# Replacements in an antibody Fv against a CBS domain protein

The target is a CBS domain-containing protein from Rhodospirillales.

Target sequence: MTVVSEVLNRKGHNVASILPSESIRTAARTLTDRRIGALVVCDRRGRLAGILSERDIVRAVAMHGADALDMPVEDLMTRQVKTCRPEDTIKDLMQMMTLRRHRHVPVCNEAGDLAGVISIGDAVKARLDEQAHEVAVLKDLALVR

Starting Fv, numbered sequentially along each chain: VH: DVQLQESGPSLVKPSQTLSLTCSVTGDSVSKNSWSWIRKFPGNRLEYMGYVQVNGKIDYNPSLKSRISITRDTSKNQYYLDLNSVTTEDTATYYCANNYGEYWGQGTLVTVSA VL: DIVLTQSPATLSVTPGNSVSLSCRASQSVSNYLHWYQQKSHESPRLLIKFASQSVSGIPSRFSGSGSGTDFTLSINSVETEDFGMYFCQQDYTESATFGGGTKLEIK

All structures and effects described here are a model's predictions and have not been verified by experiment.

## Light-chain CDR1 and heavy-chain CDR2

The first mutant carried light-chain Y32→E, replacing a ring that rested against target P20 and D43. Predicted binding was greatly reduced relative to the starting design, which remained the incumbent. No reliable complex emerged. Glutamate probably lost the ring's packing and brought a negative charge close to target D43.

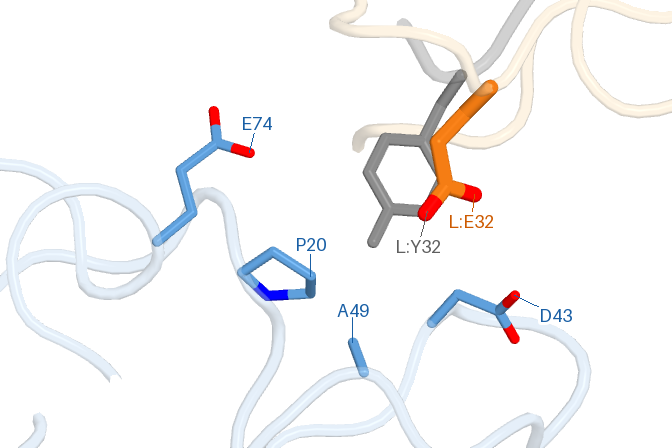
Light-chain Y32→E near target P20 and D43, with the old side chain gray, the new one orange and target residues blue. Throughout, dashed lines are the polar contacts of just the one model drawn; the text follows the consensus of the predictions, so the two can differ.

Heavy-chain Q52→F + N54→I + D58→Y came next. Q52 had hydrogen-bonded to the target R44 backbone and lain against R45 and G46. N54 had grazed target H13, L114 and A115, and D58 had formed a salt bridge with target R44. The mutant was far inferior by the score. Its placement was uncertain, and crowding at position 52 or the missing salt bridge could each have contributed.

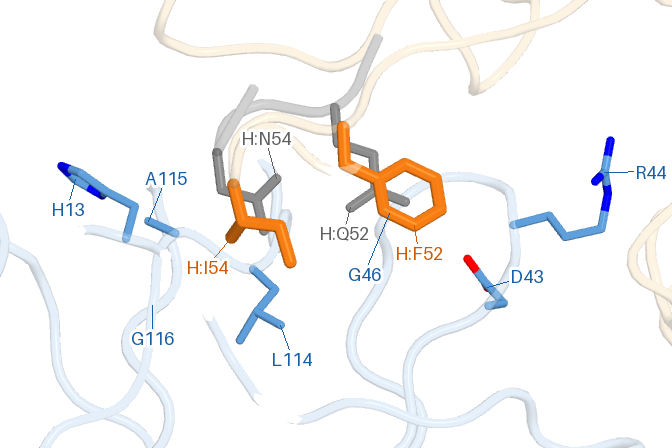
Heavy-chain Q52→F + N54→I near target H13, R44, G46, L114 and A115.

## The CDR3 loops and their neighbours

In heavy-chain N98→D + light-chain D91→N, an amide and an acid traded places. N98 had hydrogen-bonded to target R47 and, through its backbone, to R45, while D91 had formed a salt bridge with target R45. The pair was predicted to impair binding severely and gave no dependable pose. Net charge was conserved, which suggests that the position of the acid mattered.

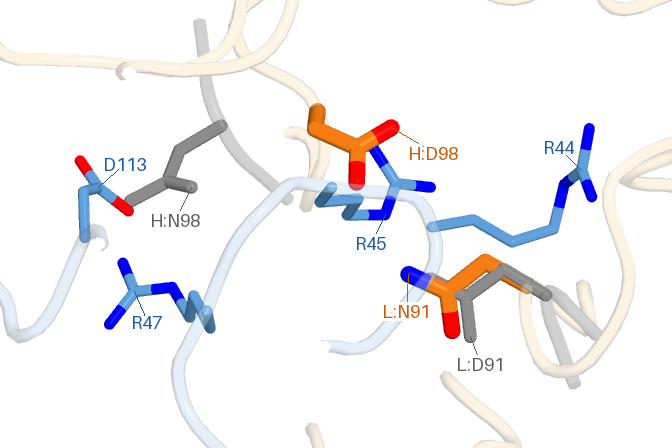
Heavy-chain N98→D + light-chain D91→N, overlaid on the earlier pose beside target R44, R45 and R47.

Another mutant combined heavy-chain D58→Y + light-chain Y32→D + light-chain Y92→V. D58 had paired with target R44, and Y32 had covered target P20 and D43. Y92 had packed against target P20, S21 and E74, hydrogen-bonding to S21 and E74 as well. Expected affinity fell sharply, and the model could not place the Fv with confidence. Both rings around target P20 had gone along with a salt bridge, so no single cause could be assigned.

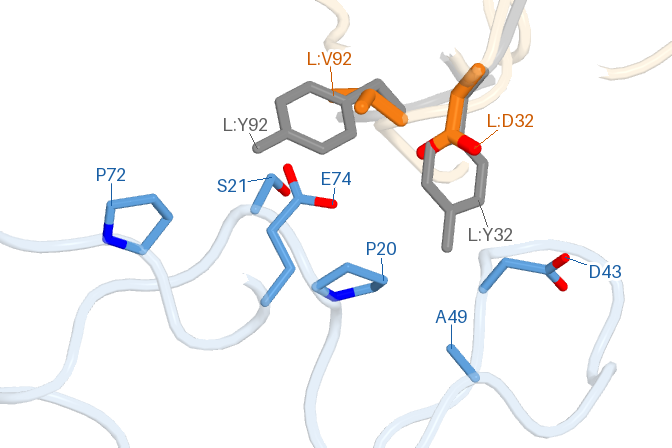
Light-chain Y92→V + Y32→D, overlaid on the earlier pose beside target P20, S21, D43 and E74.

Heavy-chain Y99→R replaced a tyrosine that had hydrogen-bonded to target D43 and packed against R45 and R47. Predicted binding improved, and this mutant became the incumbent. The arginine formed a salt bridge with target D113 and hydrogen-bonded to the A111 backbone, while its own backbone bonded to target R45. Its long, positive side chain apparently reached an acid that the tyrosine had left unpaired. The surroundings shifted too: heavy-chain Y50 and Q52 left target R45, light-chain H34 engaged it, and light-chain F50 settled against target R47.

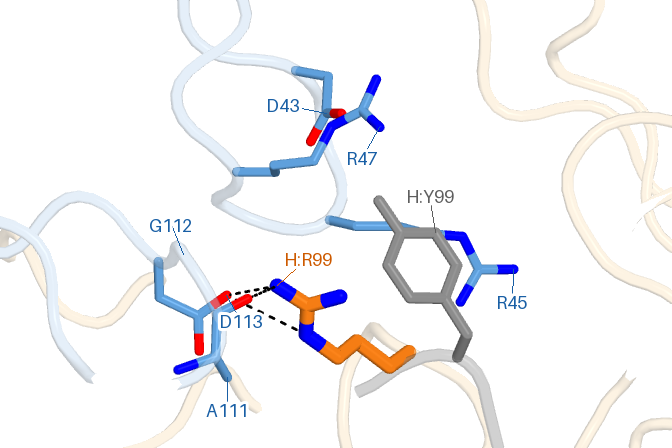
Heavy-chain Y99→R near target D43, R45, R47, A111 and D113.

Light-chain S30→F + Y32→G followed. S30 had hydrogen-bonded to target E74, and Y32, besides covering target P20 and D43, now bonded to R47. The mutant scored far below the incumbent, with no credible docked structure. Phenylalanine cannot reproduce a hydroxyl's hydrogen bond and glycine offers no side chain for packing, so either loss may have mattered.

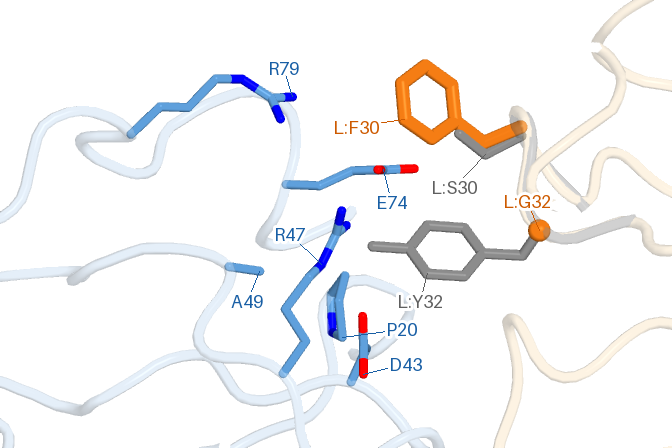
Light-chain Y32→G + S30→F, overlaid on the earlier pose beside target P20, D43, R47 and E74.

Heavy-chain Y50→W + light-chain D91→P altered two residues that lay against target R44. D91 had also packed against target R45 and formed the salt bridge with it. Predicted binding was much reduced, and the pose was unresolved. Proline removed the charge and may have distorted the loop, although the bulkier tryptophan could have shared the responsibility.

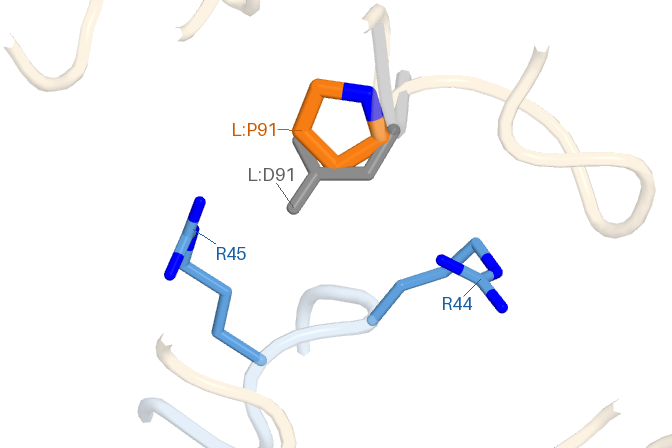
Light-chain D91→P, overlaid on the earlier pose beside target R44 and R45.

## Heavy-chain CDR2 and the surrounding loops

The next combination was heavy-chain Q52→L + heavy-chain N98→P + light-chain E94→D. Q52 had hydrogen-bonded to the target backbone at D43 and R44 and touched G46. N98 had bonded to the target R44 backbone, packed against R45 and bonded to R45 through its own backbone. E94 had touched target L19 and made a backbone hydrogen bond to R44.

This mutant was inferior by the score. Heavy-chain L52 and P98 only brushed the target, while light-chain D94 kept the backbone bond. Proline, which has neither a backbone NH nor a polar side chain, was a plausible but unproven cause.

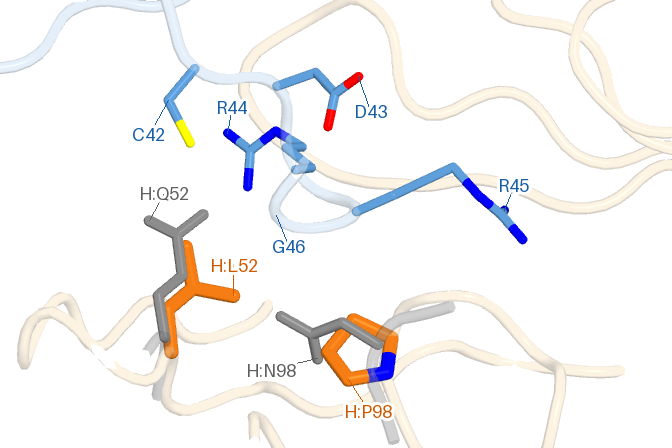
Heavy-chain Q52→L + N98→P near target D43, R44, R45 and G46.

A related mutant carried heavy-chain Q52→L + heavy-chain N54→I + light-chain E94→D. Q52 and E94 began with the contacts just described, and N54 had rested on target A115. The set was expected to enhance affinity, and all three replacements passed into the new incumbent. Heavy-chain I54 spread across target V15, L114 and A115, and L52 packed against target G46. Light-chain D94 retained its backbone bond, while heavy-chain V53 lost contact with target D113. Better coverage of a hydrophobic patch was a reasonable explanation, though this mutant did not isolate it.

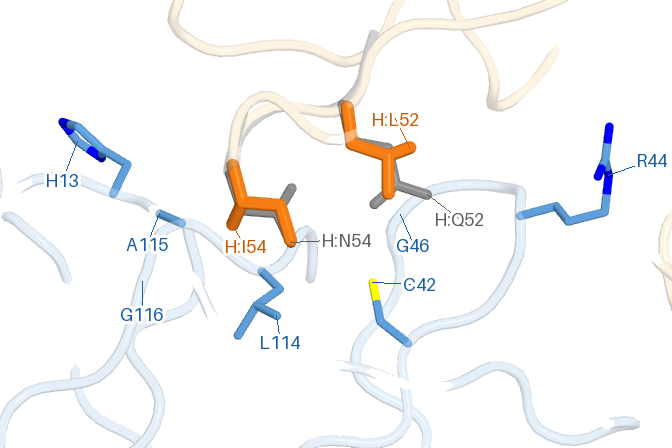
Heavy-chain N54→I + Q52→L near target G46, L114 and A115.

Heavy-chain I54→T changed only the residue covering target V15, L114 and A115. Predicted binding was reduced, so isoleucine stayed. Threonine touched target H13 and A115 but no longer V15 or L114. Heavy-chain V53 regained target D113, but hydrogen bonds from heavy-chain N98 and R99 and light-chain H34 to target R44 or R45 disappeared. Both side chains are β-branched, so the patch seemed to favor isoleucine's greater length and nonpolar surface.

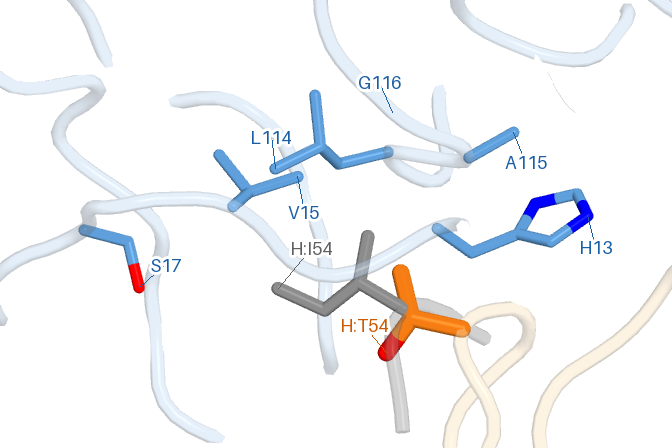
Heavy-chain I54→T near target H13, V15, L114 and A115.

Heavy-chain Y50→F + heavy-chain R99→Y + light-chain Y92→L reached across both chains. Y50 had packed against target R44, and R99 had engaged target R45, A111 and D113. Y92 had packed against and hydrogen-bonded to target S21 and E74. By the score, the mutant was greatly inferior.

Heavy-chain F50 moved to target R45. Heavy-chain Y99 lay against target R47, A111 and D113, with only a neutral hydrogen bond replacing the salt bridge. Light-chain L92 merely grazed target R44, while light-chain S30 and Y32 lost target E74 and P20, respectively. New heavy-chain contacts with target N109 and R45 apparently could not offset these losses.

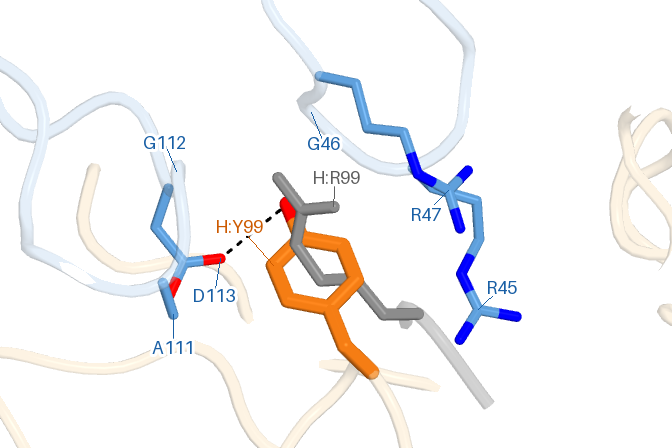
Heavy-chain R99→Y near target R45, R47, A111 and D113.

Heavy-chain D58→L + heavy-chain N98→D + light-chain F50→A changed partners of three target arginines. D58 had paired with target R44, N98 had hydrogen-bonded to target R44 and R45, and F50 had lain against target R47. The combination was predicted to impair binding heavily and yielded no trustworthy complex. Adding an acid near this basic loop seemingly did not make up for removing a salt bridge and a ring, and may itself have been unfavorable.

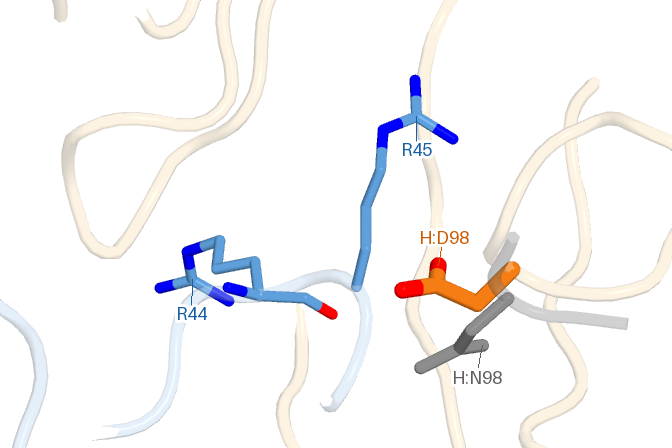
Heavy-chain N98→D near target R44 and R45.

In heavy-chain L52→R + light-chain S95→N, the leucine had packed against target G46 and the serine had scarcely reached target R44. Expected affinity dropped steeply, with no well-defined binding position. An extra arginine could have been crowded or repelled by the target's arginine-rich loop, but the asparagine's effect was not separated out.

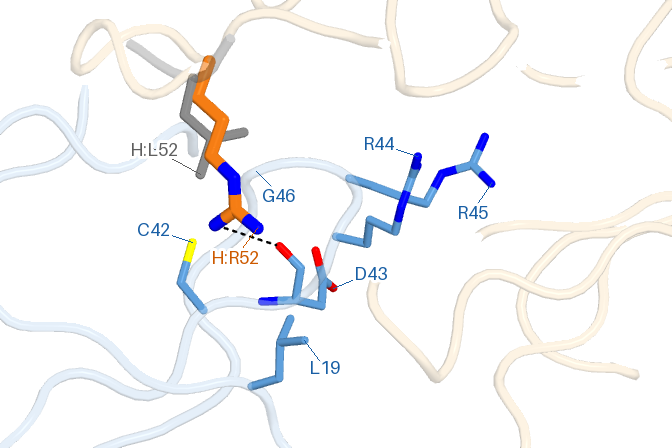
Heavy-chain L52→R near target R44, R45 and G46.

## Around target R44 and R45

Heavy-chain N98→T + light-chain T93→V introduced two β-branched side chains. N98 had bonded to the target R44 backbone and both packed against and bonded to R45. T93 had made a backbone hydrogen bond to target R44. Predicted binding was improved, and the incumbent took on both replacements.

Heavy-chain T98 hydrogen-bonded to the target R45 backbone and kept the packing, whereas light-chain V93 made only glancing contact with target S21 and R44. Light-chain Y92 gained packing on target P20 and a backbone bond to R44, and light-chain Q89 lost its bond to target R45. A compact hydroxyl at position 98 or a better-seated light-chain loop might explain the gain.

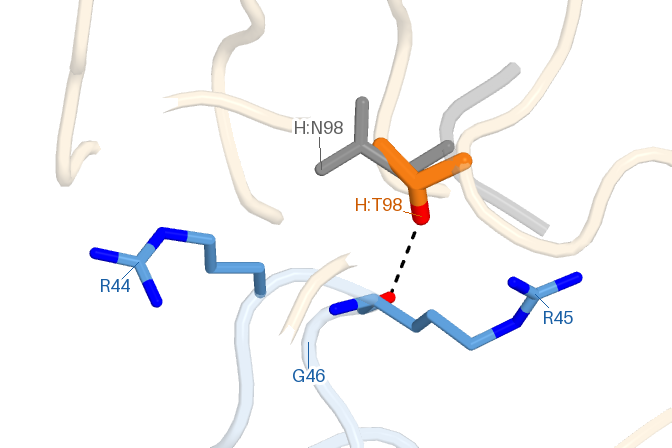
Heavy-chain N98→T near target R44, R45 and G46.

Light-chain D91→G removed the side chain that packed against target R44 and formed the salt bridge with R45. This single replacement was expected to reduce affinity greatly. Glycine hardly touched target R44, and light-chain H34 lost its hydrogen bond to target R45, although heavy-chain S33 and V53 gained contacts with target D113 and L114, respectively. Together with the earlier mutants bearing asparagine or proline here, this pointed to the aspartate as an anchor for target R45.

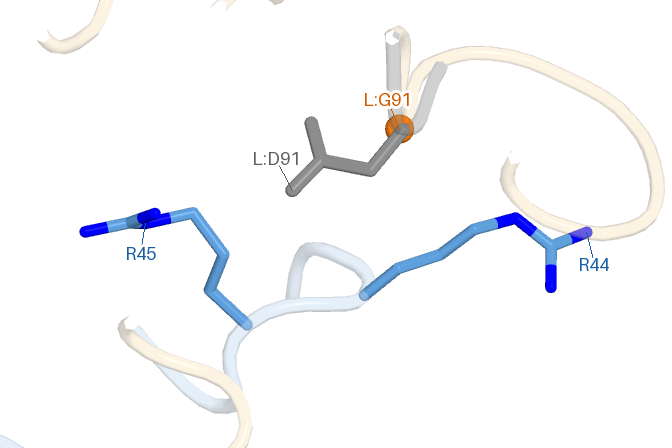
Light-chain D91→G beside target R44 and R45.

Heavy-chain T98→F replaced the threonine that packed against target R45 and bonded to its backbone. The mutant fell far short of the incumbent by the score and could not be docked convincingly. The ring was probably too large for this position, and it lacked a hydrogen-bonding group.

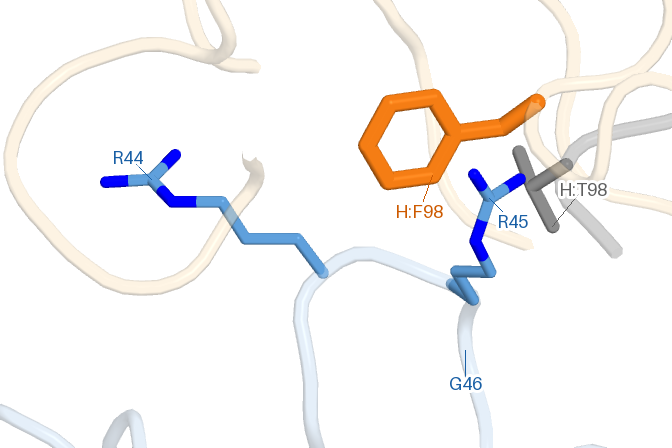
Heavy-chain T98→F near target R44, R45 and G46.

Heavy-chain Y50→F + light-chain D94→Y again involved target R44, which Y50 had packed against and D94 had bonded to through its backbone. Predicted binding was essentially unchanged, and the incumbent was kept. Both contacts survived, suggesting that a ring sufficed at heavy-chain position 50 and that the backbone did the work at light-chain position 94.

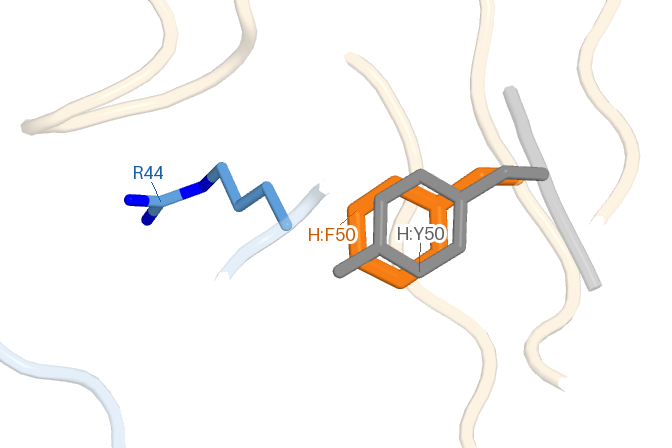
Heavy-chain Y50→F beside target R44.

## What this target wants from a binder

The best design carried heavy-chain Q52→L + N54→I + N98→T + Y99→R and light-chain T93→V + E94→D. Its predicted binding was greatly improved over the start, and its interface was modelled with confidence.

Best design: VH: DVQLQESGPSLVKPSQTLSLTCSVTGDSVSKNSWSWIRKFPGNRLEYMGYVLVIGKIDYNPSLKSRISITRDTSKNQYYLDLNSVTTEDTATYYCANTRGEYWGQGTLVTVSA VL: DIVLTQSPATLSVTPGNSVSLSCRASQSVSNYLHWYQQKSHESPRLLIKFASQSVSGIPSRFSGSGSGTDFTLSINSVETEDFGMYFCQQDYVDSATFGGGTKLEIK

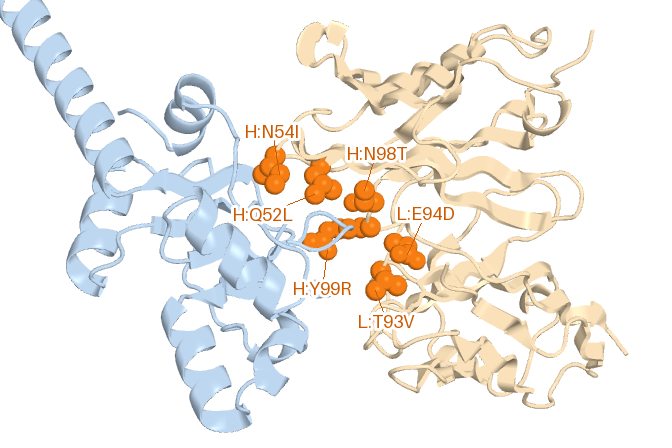
The final complex, with the target pale blue, the binder pale orange and side chains that differ from the start as orange spheres.

The predictions favored a close fit around the target loop containing R44, R45 and R47. Target R45 was best served by an acid at light-chain 91, supported by light-chain H34, and by a small, neutral hydrogen-bonding residue at heavy-chain 98. Rings at position 50 of both chains lay against the arginines. Beside this loop, the model preferred arginine at heavy-chain 99 to pair with target D113, and isoleucine at heavy-chain 54 to cover target V15, L114 and A115.

The predictions also favored keeping light-chain Y32 against target P20 and D43. Light-chain Y92 and S30 supplied hydrogen bonds to target E74, although neither was changed alone. Light-chain 94, which bonded through its backbone, appeared tolerant.

The clearest things to avoid were an acid at light-chain 32, loss of the light-chain 91 aspartate, a bulky ring at heavy-chain 98 and a smaller, polar residue at heavy-chain 54. Proline in either CDR3, phenylalanine or arginine at heavy-chain 52, and removal of heavy-chain D58 were disfavored too, but only in combinations that left their individual effects uncertain.